# Reading a minibinder's interface with a dehydratase

The target, a dehydratase from Actinomycetes: MTDVHELAAALREHLGARGETATTEVERGALRSFARATGDPHPVHHGDVAPPTYVAALRAPLPDLPRPAEPFRSHLHTDDEIVLHQPIRAGDVLETVAELTDVFVKEGRVGPMLFTQVTFTTTRDGEPVSTVAWTEVEHA

The starting design, an 89-residue minibinder: MQFVFENDDLILIVDADFSVTIDEDGNVEAVAKSKLKLYRKDDDDGEPVIDVDGKIKIEQKGNFPDEDEKYEFELLGTAQFILIYRKSF

This is the structural model for those sequences.
């Protein structure tokens, strides 16, 4: 049985840990498929520019982190905070890194819930493009 | 506005409220605030196992040169919010 408070304490020792850099070359066809699949309500703005939620497709490996003794039974994405500094266009070559940026526990009705936040930072030629802070909750 | 997502084991109920603001400098903030309730179908007590608030927030910093790009950040959070959870279920 996983002690959620002990796991959270172990995870807090890894705040700031980063995974390996991932490189994405942005393809025009992929941008158009993403916009269609997400139901973008503004088709008149089509072209080579990524819709604002495209950054969710920019992924990078997580760092190696402490794991629960047993897998959690329940898991839910609760928050997604996106900051865009630059537009993303077809032909861009982007670099993304994942970082563990927050860990906390809230007491739920049926027991402690573990919250973890991973932040994906994306750059182009070393310049800031976006950050995505992804928060998930897990429960035994 | 309420959305229901379901698979073989789970039911997720999402109540969401949406807003978009654009300031005088063209900075955009789109926010979907939600109440999230996750139920396990094998539980017979009728209570959610996860009952929390959630938020999807998109901020654009600085002026982009293209009015179409600003408009895309004004997309209603509802549609994009649904697609995030639909992919999860």
């Amino acid at each position: 049985m996983t002690d959620v408070h002990e796991l959270a304490a172990a995870l807090r020792e890894h705040l700031g840990a980063r995974g390996e850099t991932a490189t994405t070359e942005v393809e025009r066809g992929a941008l158009r498929s993403f916009a269609r699949a997400t139901g973008d309500p503004h088709p008149v703005h089509h072209g080579d520019v990524a819709p604002p939620t495209y950054v969710a497709a920019l992924r990078a490996p997580l760092p190696d982190l402490p794991r629960p003794a047993e897998p959690f039974r329940s898991h839910l994405h609760t928050d997604d905070e996106i900051v865009l500094h630059q537009p993303i266009r077809a032909g861009d070559v982007l670099e993304t890194v994942a970082e563990l940026t927050d860990v906390f526990v809230k007491e739920g009705r049926v027991g402690p819930m573990l919250f973890t936040q991973v932040t994906f930072t994306t750059t182009r030629d070393g310049e800031p493009v976006s950050t995505v802070a992804w928060t998930e909750v897990e429960h035994a | 506005m309420q959305f229901v997502f379901e698979n073989d084991d789970l039911i997720l109920i999402v109540d969401a409220d949406f807003s978009v603001t654009i300031d005088e400098d063209g900075n955009v903030e789109a926010v979907a605030k939600s109440k999230l309730k996750l139920y396990r179908k094998d539980d017979d007590d009728g209570e959610p196992v996860i009952d929390v608030d959630g938020k999807i927030k998109i901020e654009q910093k600085g002026n982009f040169p293209d009015e179409d790009e600003k408009y895309e950040f004004e997309l209603l959070g509802t549609a994009q919010f649904i697609l995030i959870y639909r992919k999860s279920f």

The binder's fourth strand pairs, backbone to backbone, with the target strand running from Thr78 to Leu84. Its sheet covers target Leu76, an acidic loop approaches target Arg73 and Arg109, and its helix lies against target Thr38, His42 and Pro52.

All structures and binding outcomes here come from computation, not from measurement. Each candidate makes replacements in the binder and is compared with the baseline, the best design up to that point.

## The paired strand and the helix

Does Gly54→Ser do anything to binding at all?

Prediction: Not really, it is neutral. Gly54, in the fourth strand, only grazes target Thr78 and Asp79. Serine rests against Thr78 and hydrogen-bonds to its backbone, but binder Lys55 loses its own backbone bond to Thr78 and its salt bridge to target Glu81. The changes may cancel, and glycine stays.

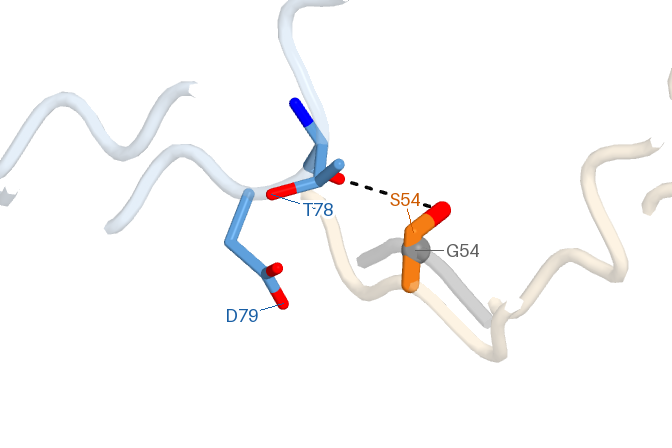
Gly54→Ser beside target Thr78 and Asp79, with the old side chain gray, the new one orange and target residues blue. Dashes in these pictures mark polar contacts in a single prediction; the text counts only contacts that most of the models share.

Tyr71→Lys would impair recognition of the target. True?

Prediction: Not true; recognition stays steady. The helix's Tyr71 packs against and hydrogen-bonds to target His42, whereas lysine finds no lasting partner. That contact seems dispensable in this design, though the baseline keeps it.

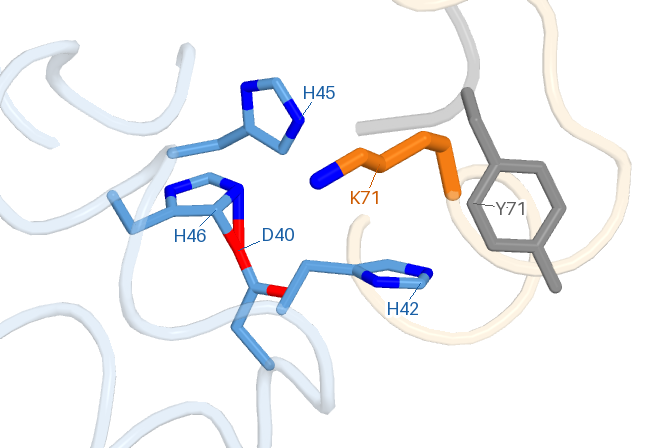
Tyr71→Lys near target Asp40, His42, His45 and His46.

Is Phe73→Trp a gain or a loss for binding?

Prediction: Seemingly a gain. From the helix, Phe73 touches target Pro52 and Leu84; tryptophan keeps only Pro52. However, binder Tyr71 now reaches Pro52 too, and binder Glu72 no longer sits close to the like-charged target Asp40. The larger ring may help by reseating the helix. Trp73 enters the baseline.

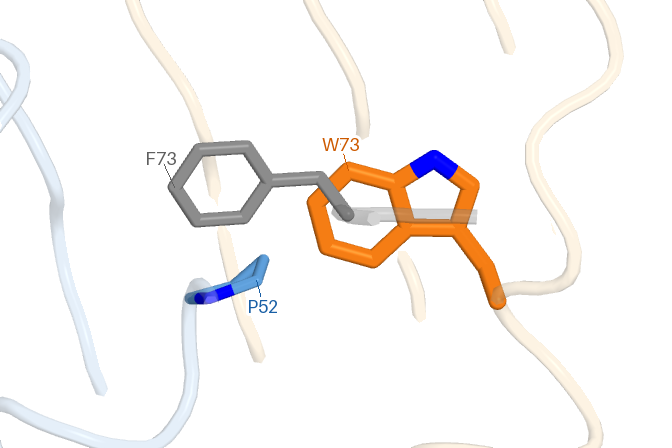
Phe73→Trp at target Pro52, with the old binder laid onto the new pose.

If you tried Tyr71→Gln + Ala79→Gln, what would you anticipate for binding?

Prediction: Essentially no change. Glutamine at 71 gives up tyrosine's hydrogen bonds to target Asp40 and His45, along with its ring packing. Further along the helix, Gln79 merely brushes target Thr38, much as alanine does. The contacts do not explain why losing Tyr71 is tolerated. Neither replacement is kept.

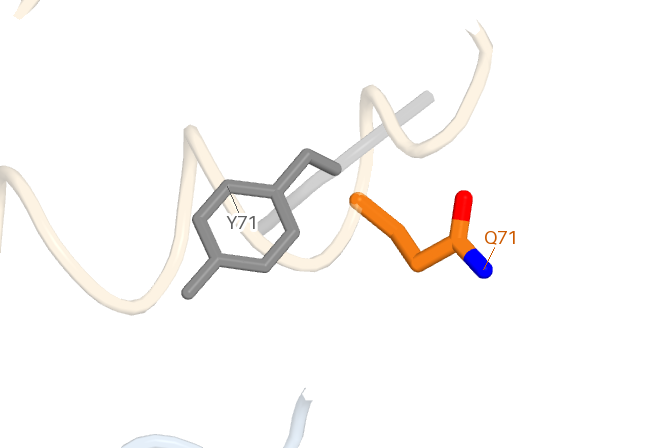
Tyr71→Gln, with the old binder laid onto the new pose and no target residue near enough to draw.

## The loops, the helix and the sheet face

Is Glu47→Asp + Glu72→Tyr worth pursuing for binding?

Prediction: Yes, it binds better. In the acidic loop, Asp47 still lies against target Arg109 but loses a backbone hydrogen bond to it. On the helix, Glu72 hardly reaches target Pro41, while tyrosine packs against target Asp40, Pro41, His45 and Pro52 and hydrogen-bonds to Asp40 and His45. A neutral ring with a hydroxyl plausibly suits this mix of prolines and polar groups, although the two replacements cannot be credited separately. Both carry forward.

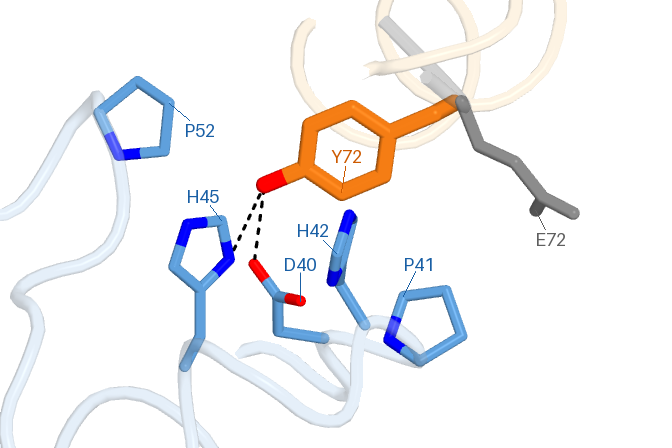
Glu72→Tyr among target Asp40, Pro41, His42, His45 and Pro52.

Would Leu10→Glu + Gln80→Leu leave the binder holding the target any differently?

Prediction: Yes, more strongly. Leu10, in the second strand, has no stable contact, whereas glutamate hydrogen-bonds to target Ser74. On the helix, Leu80 gives up glutamine's hydrogen bond to target Asp80 and makes no steady contact instead. Binder Arg40 and Asp47 also regain backbone hydrogen bonds to target Ala140 and Arg109, respectively. Tighter polar anchoring may explain the result, but either replacement could be responsible. Both join the baseline.

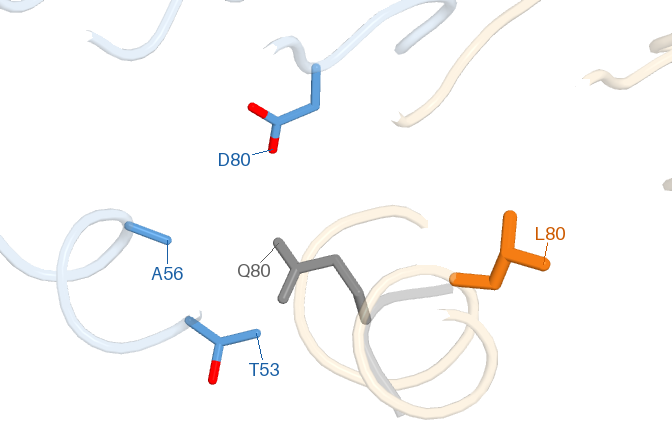
Gln80→Leu near target Thr53, Ala56 and Asp80.

Does Leu12→Tyr + Lys87→Glu have any effect on binding?

Prediction: Yes, it weakens it. Glu87 removes a like-charge pairing between the helix and target Arg59, but forms no salt bridge. In the second strand, Tyr12 touches target Leu76 as leucine does, while binder Leu36 loses that contact and binder Leu38 picks it up. The bulkier ring may disturb this hydrophobic cluster, though its effect is not isolated. Both are dropped.

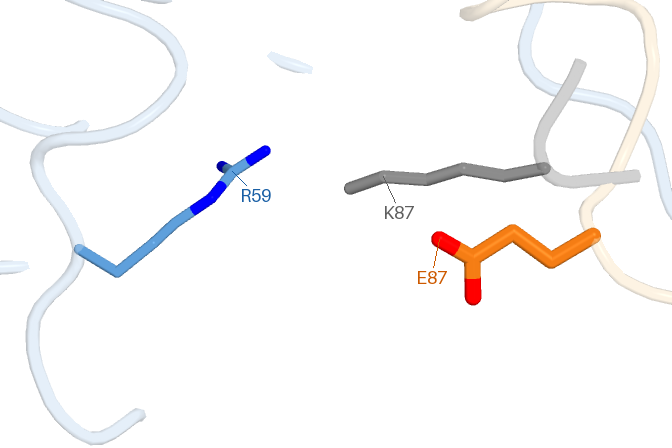
Lys87→Glu near target Arg59.

Glu10→Tyr + Gly54→Gln would impair recognition. True?

Prediction: True, recognition would suffer. Tyr10 keeps the hydrogen bond to target Ser74 and adds one to the backbone of target Arg73. Gln54 packs on and bonds to target Thr78, like serine earlier. Yet binder Asp45 and Asp47 lose contacts with target Arg109, so the local gains may come at the loop's expense. The baseline stands.

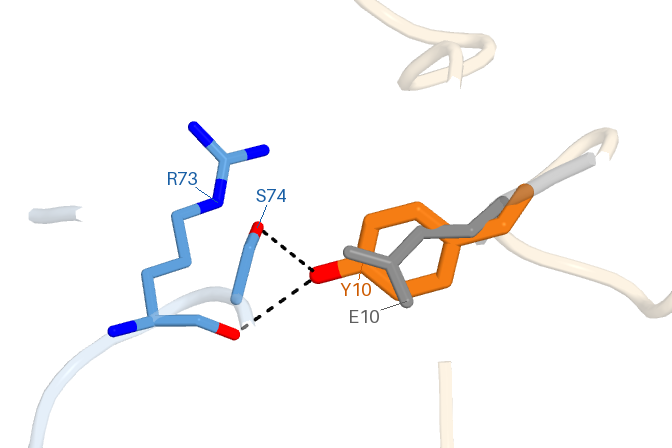
Glu10→Tyr beside target Arg73 and Ser74.

Is Phe64→Val + Asp66→Tyr a gain or a loss for binding?

Prediction: Seemingly neither; a wash. Both lie in the loop before the helix. Phe64 spans target Leu84 through Pro87, while the smaller valine retains only Leu84 and Gln86. Asp66 grazes target His42, and tyrosine settles on nothing. Full coverage of this edge appears optional. Neither is adopted.

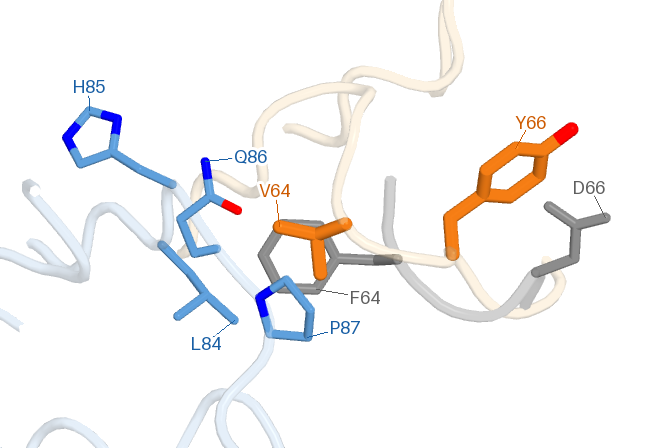
Phe64→Val + Asp66→Tyr, shown with target Leu84, His85, Gln86 and Pro87.

What would you expect for binding from Asp45→Glu + Glu67→Gln?

Prediction: Essentially no change. The longer Glu45 still touches target Arg109 but loses aspartate's salt bridge. Gln67, in the loop before the helix, lets go of target His42, while binder Asp66 gains a hydrogen bond to target His45. Neighbouring acids may cover for both losses. The baseline is unchanged.

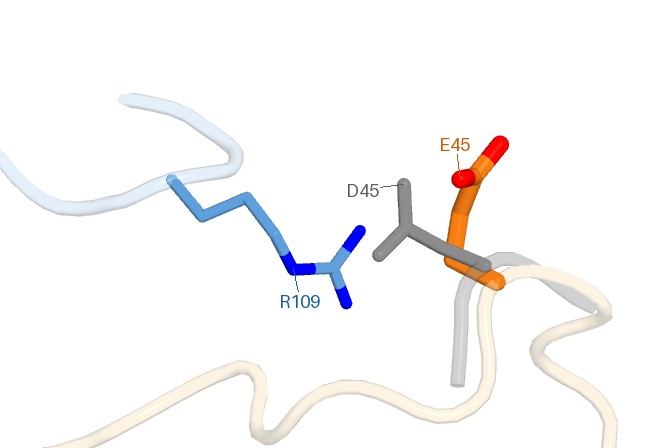
Asp45→Glu beside target Arg109.

## Around target Arg73, His42 and the strand edge

Is Arg40→His + Tyr71→Phe worth pursuing?

Prediction: No, it binds worse. Arg40, in the third strand, sits near the like-charged target Arg73, but hydrogen-bonds to target Ser74 and the backbone of target His139 and Ala140. The shorter histidine bonds to Arg73 and Ser74 and misses both backbone partners. Phe71, lacking the hydroxyl, loses all of tyrosine's contacts around target His42. Earlier tolerance at 71 casts suspicion on position 40, but the baseline has changed since then. Neither is kept.

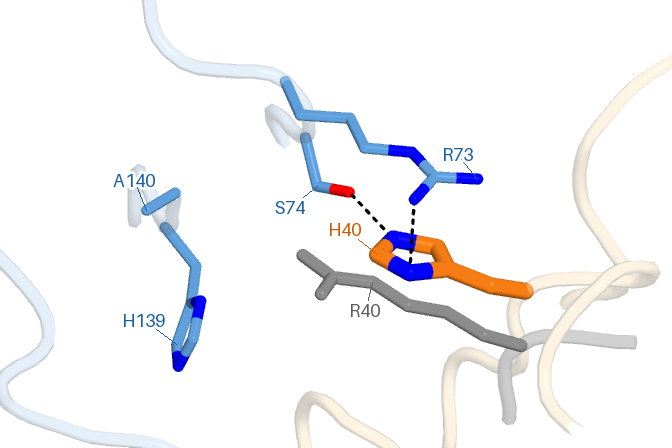
Arg40→His near target Arg73, Ser74, His139 and Ala140.

Would Glu59→Lys make the binder bind any differently?

Prediction: No, essentially no differently. Lysine loses glutamate's packing against target Val83 but preserves the fourth strand's backbone bonds to target Ile82 and Leu84. Those bonds need no particular side chain, which probably explains why a charge reversal is tolerated. Glu59 remains.

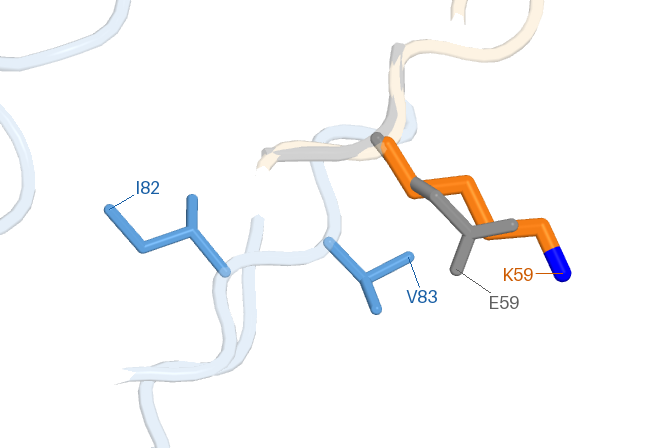
Glu59→Lys beside target Ile82 and Val83.

Does Glu10→Lys + Gln60→Asn do anything to binding?

Prediction: Yes, it weakens it. Lys10 trades the hydrogen bond to target Ser74 for one to the backbone of target Arg73, bringing positive charge toward that arginine. In the fourth strand, the shorter Asn60 barely reaches target Leu84, on which glutamine rests. The salt bridge to target Arg109 from binder Asp43 is also lost, while binder Asp47 gains one. Either replacement could be costly, and both are discarded.

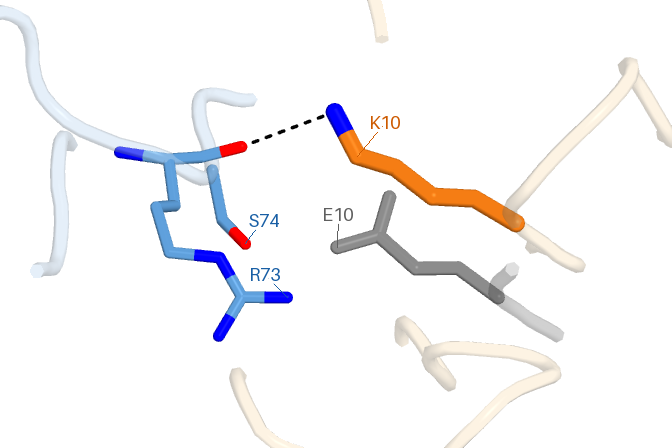
Glu10→Lys beside target Arg73 and Ser74.

Tyr72→Glu would impair recognition. True?

Prediction: True, it would be impaired. In the present baseline Tyr72 has no steady target contact, while glutamate touches target His42 and hydrogen-bonds to target His45, so direct contacts do not explain the decline. Restoring an acid in the neighbourhood of target Asp40 may be unfavourable. This lone reversal supports a role for tyrosine in the earlier paired gain, and Tyr72 stays.

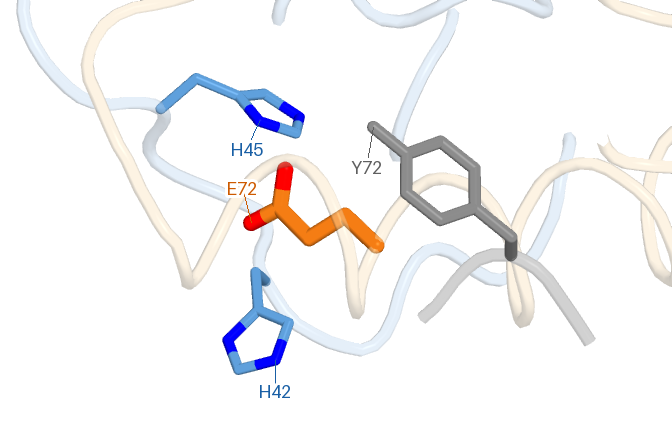
Tyr72→Glu near target His42 and His45, with the old binder laid onto the new pose.

Is Asp42→His + Ile56→Glu a gain or a loss for binding?

Prediction: Seemingly a large loss. In the baseline, the loop's Asp42 forms a salt bridge with target Arg73, and the fourth strand's Ile56 lightly touches target Asp80. The candidate cannot be placed on the target reliably, so its contacts are unknown. Removing the salt bridge could hurt, as could putting an acid near Asp80 in place of a strand-favouring residue. Neither carries forward.

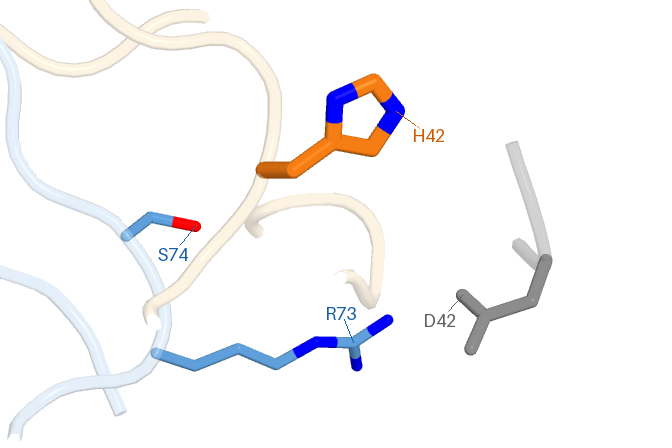
Asp42→His near target Arg73 and Ser74, with the candidate laid onto the earlier design's pose.

If you tried Leu12→Tyr + Ile58→Val, what would you anticipate?

Prediction: A decline in binding. Val58, in the fourth strand, still touches target Ile82, though with a smaller side chain. Tyr12 again contacts target Leu76 while binder Leu36 gives way to Leu38. The repeated pattern suggests crowding by tyrosine, although it is never tested alone. The baseline stands.

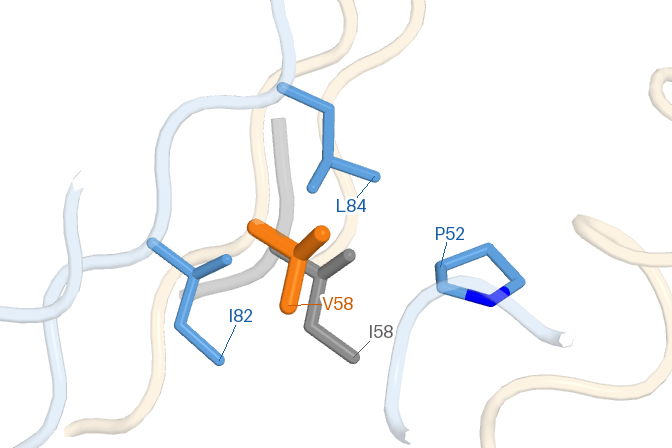
Ile58→Val near target Pro52, Ile82 and Leu84.

## What this target wants

The best design carries Leu10→Glu + Glu47→Asp + Glu72→Tyr + Phe73→Trp + Gln80→Leu. It is predicted to bind far better than the starting design, with a confidently modelled interface.

Its sequence: MQFVFENDDEILIVDADFSVTIDEDGNVEAVAKSKLKLYRKDDDDGDPVIDVDGKIKIEQKGNFPDEDEKYYWELLGTALFILIYRKSF

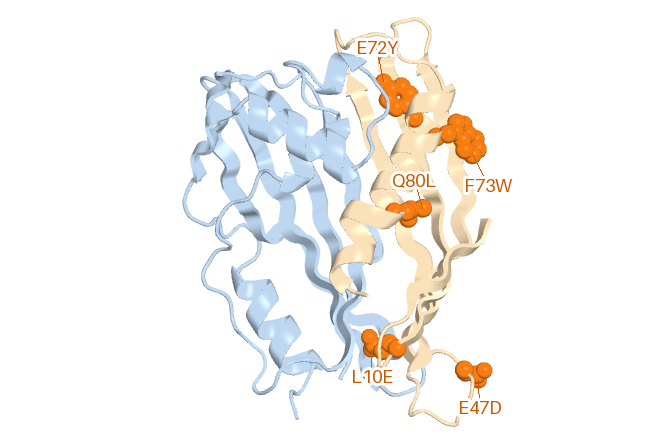
The whole final complex, with the target pale blue, the binder pale orange and side chains that differ from the start as orange spheres.

The predictions favor an intact strand pairing, with binder Lys55, Lys57, Glu59 and Lys61 bonding through their backbones along target Thr78 to Leu84. Beside it, they favor aliphatic side chains: binder Leu12, Leu36 and Ile50 around target Leu76, and Ile58 against target Ile82.

At the polar end, the favored design has binder Glu10 bonding to target Ser74, a long Arg40 reaching the backbone of target His139 and Ala140, and loop aspartates facing target Arg73 and Arg109. On the helix, the predictions prefer tyrosine at 72 and tryptophan at 73, even though neither holds a steady contact in the best design. Binder positions 59, 64 and, in earlier baselines, 71 appear more forgiving.

The predictions argue against an acid at binder position 72 and, above all, against Asp42→His + Ile56→Glu. On evidence from paired replacements only, they also discourage tyrosine at 12, tyrosine or lysine at 10, and histidine at 40. A new contact alone does not guarantee a predicted gain, so each replacement is best judged by what the rest of the interface keeps.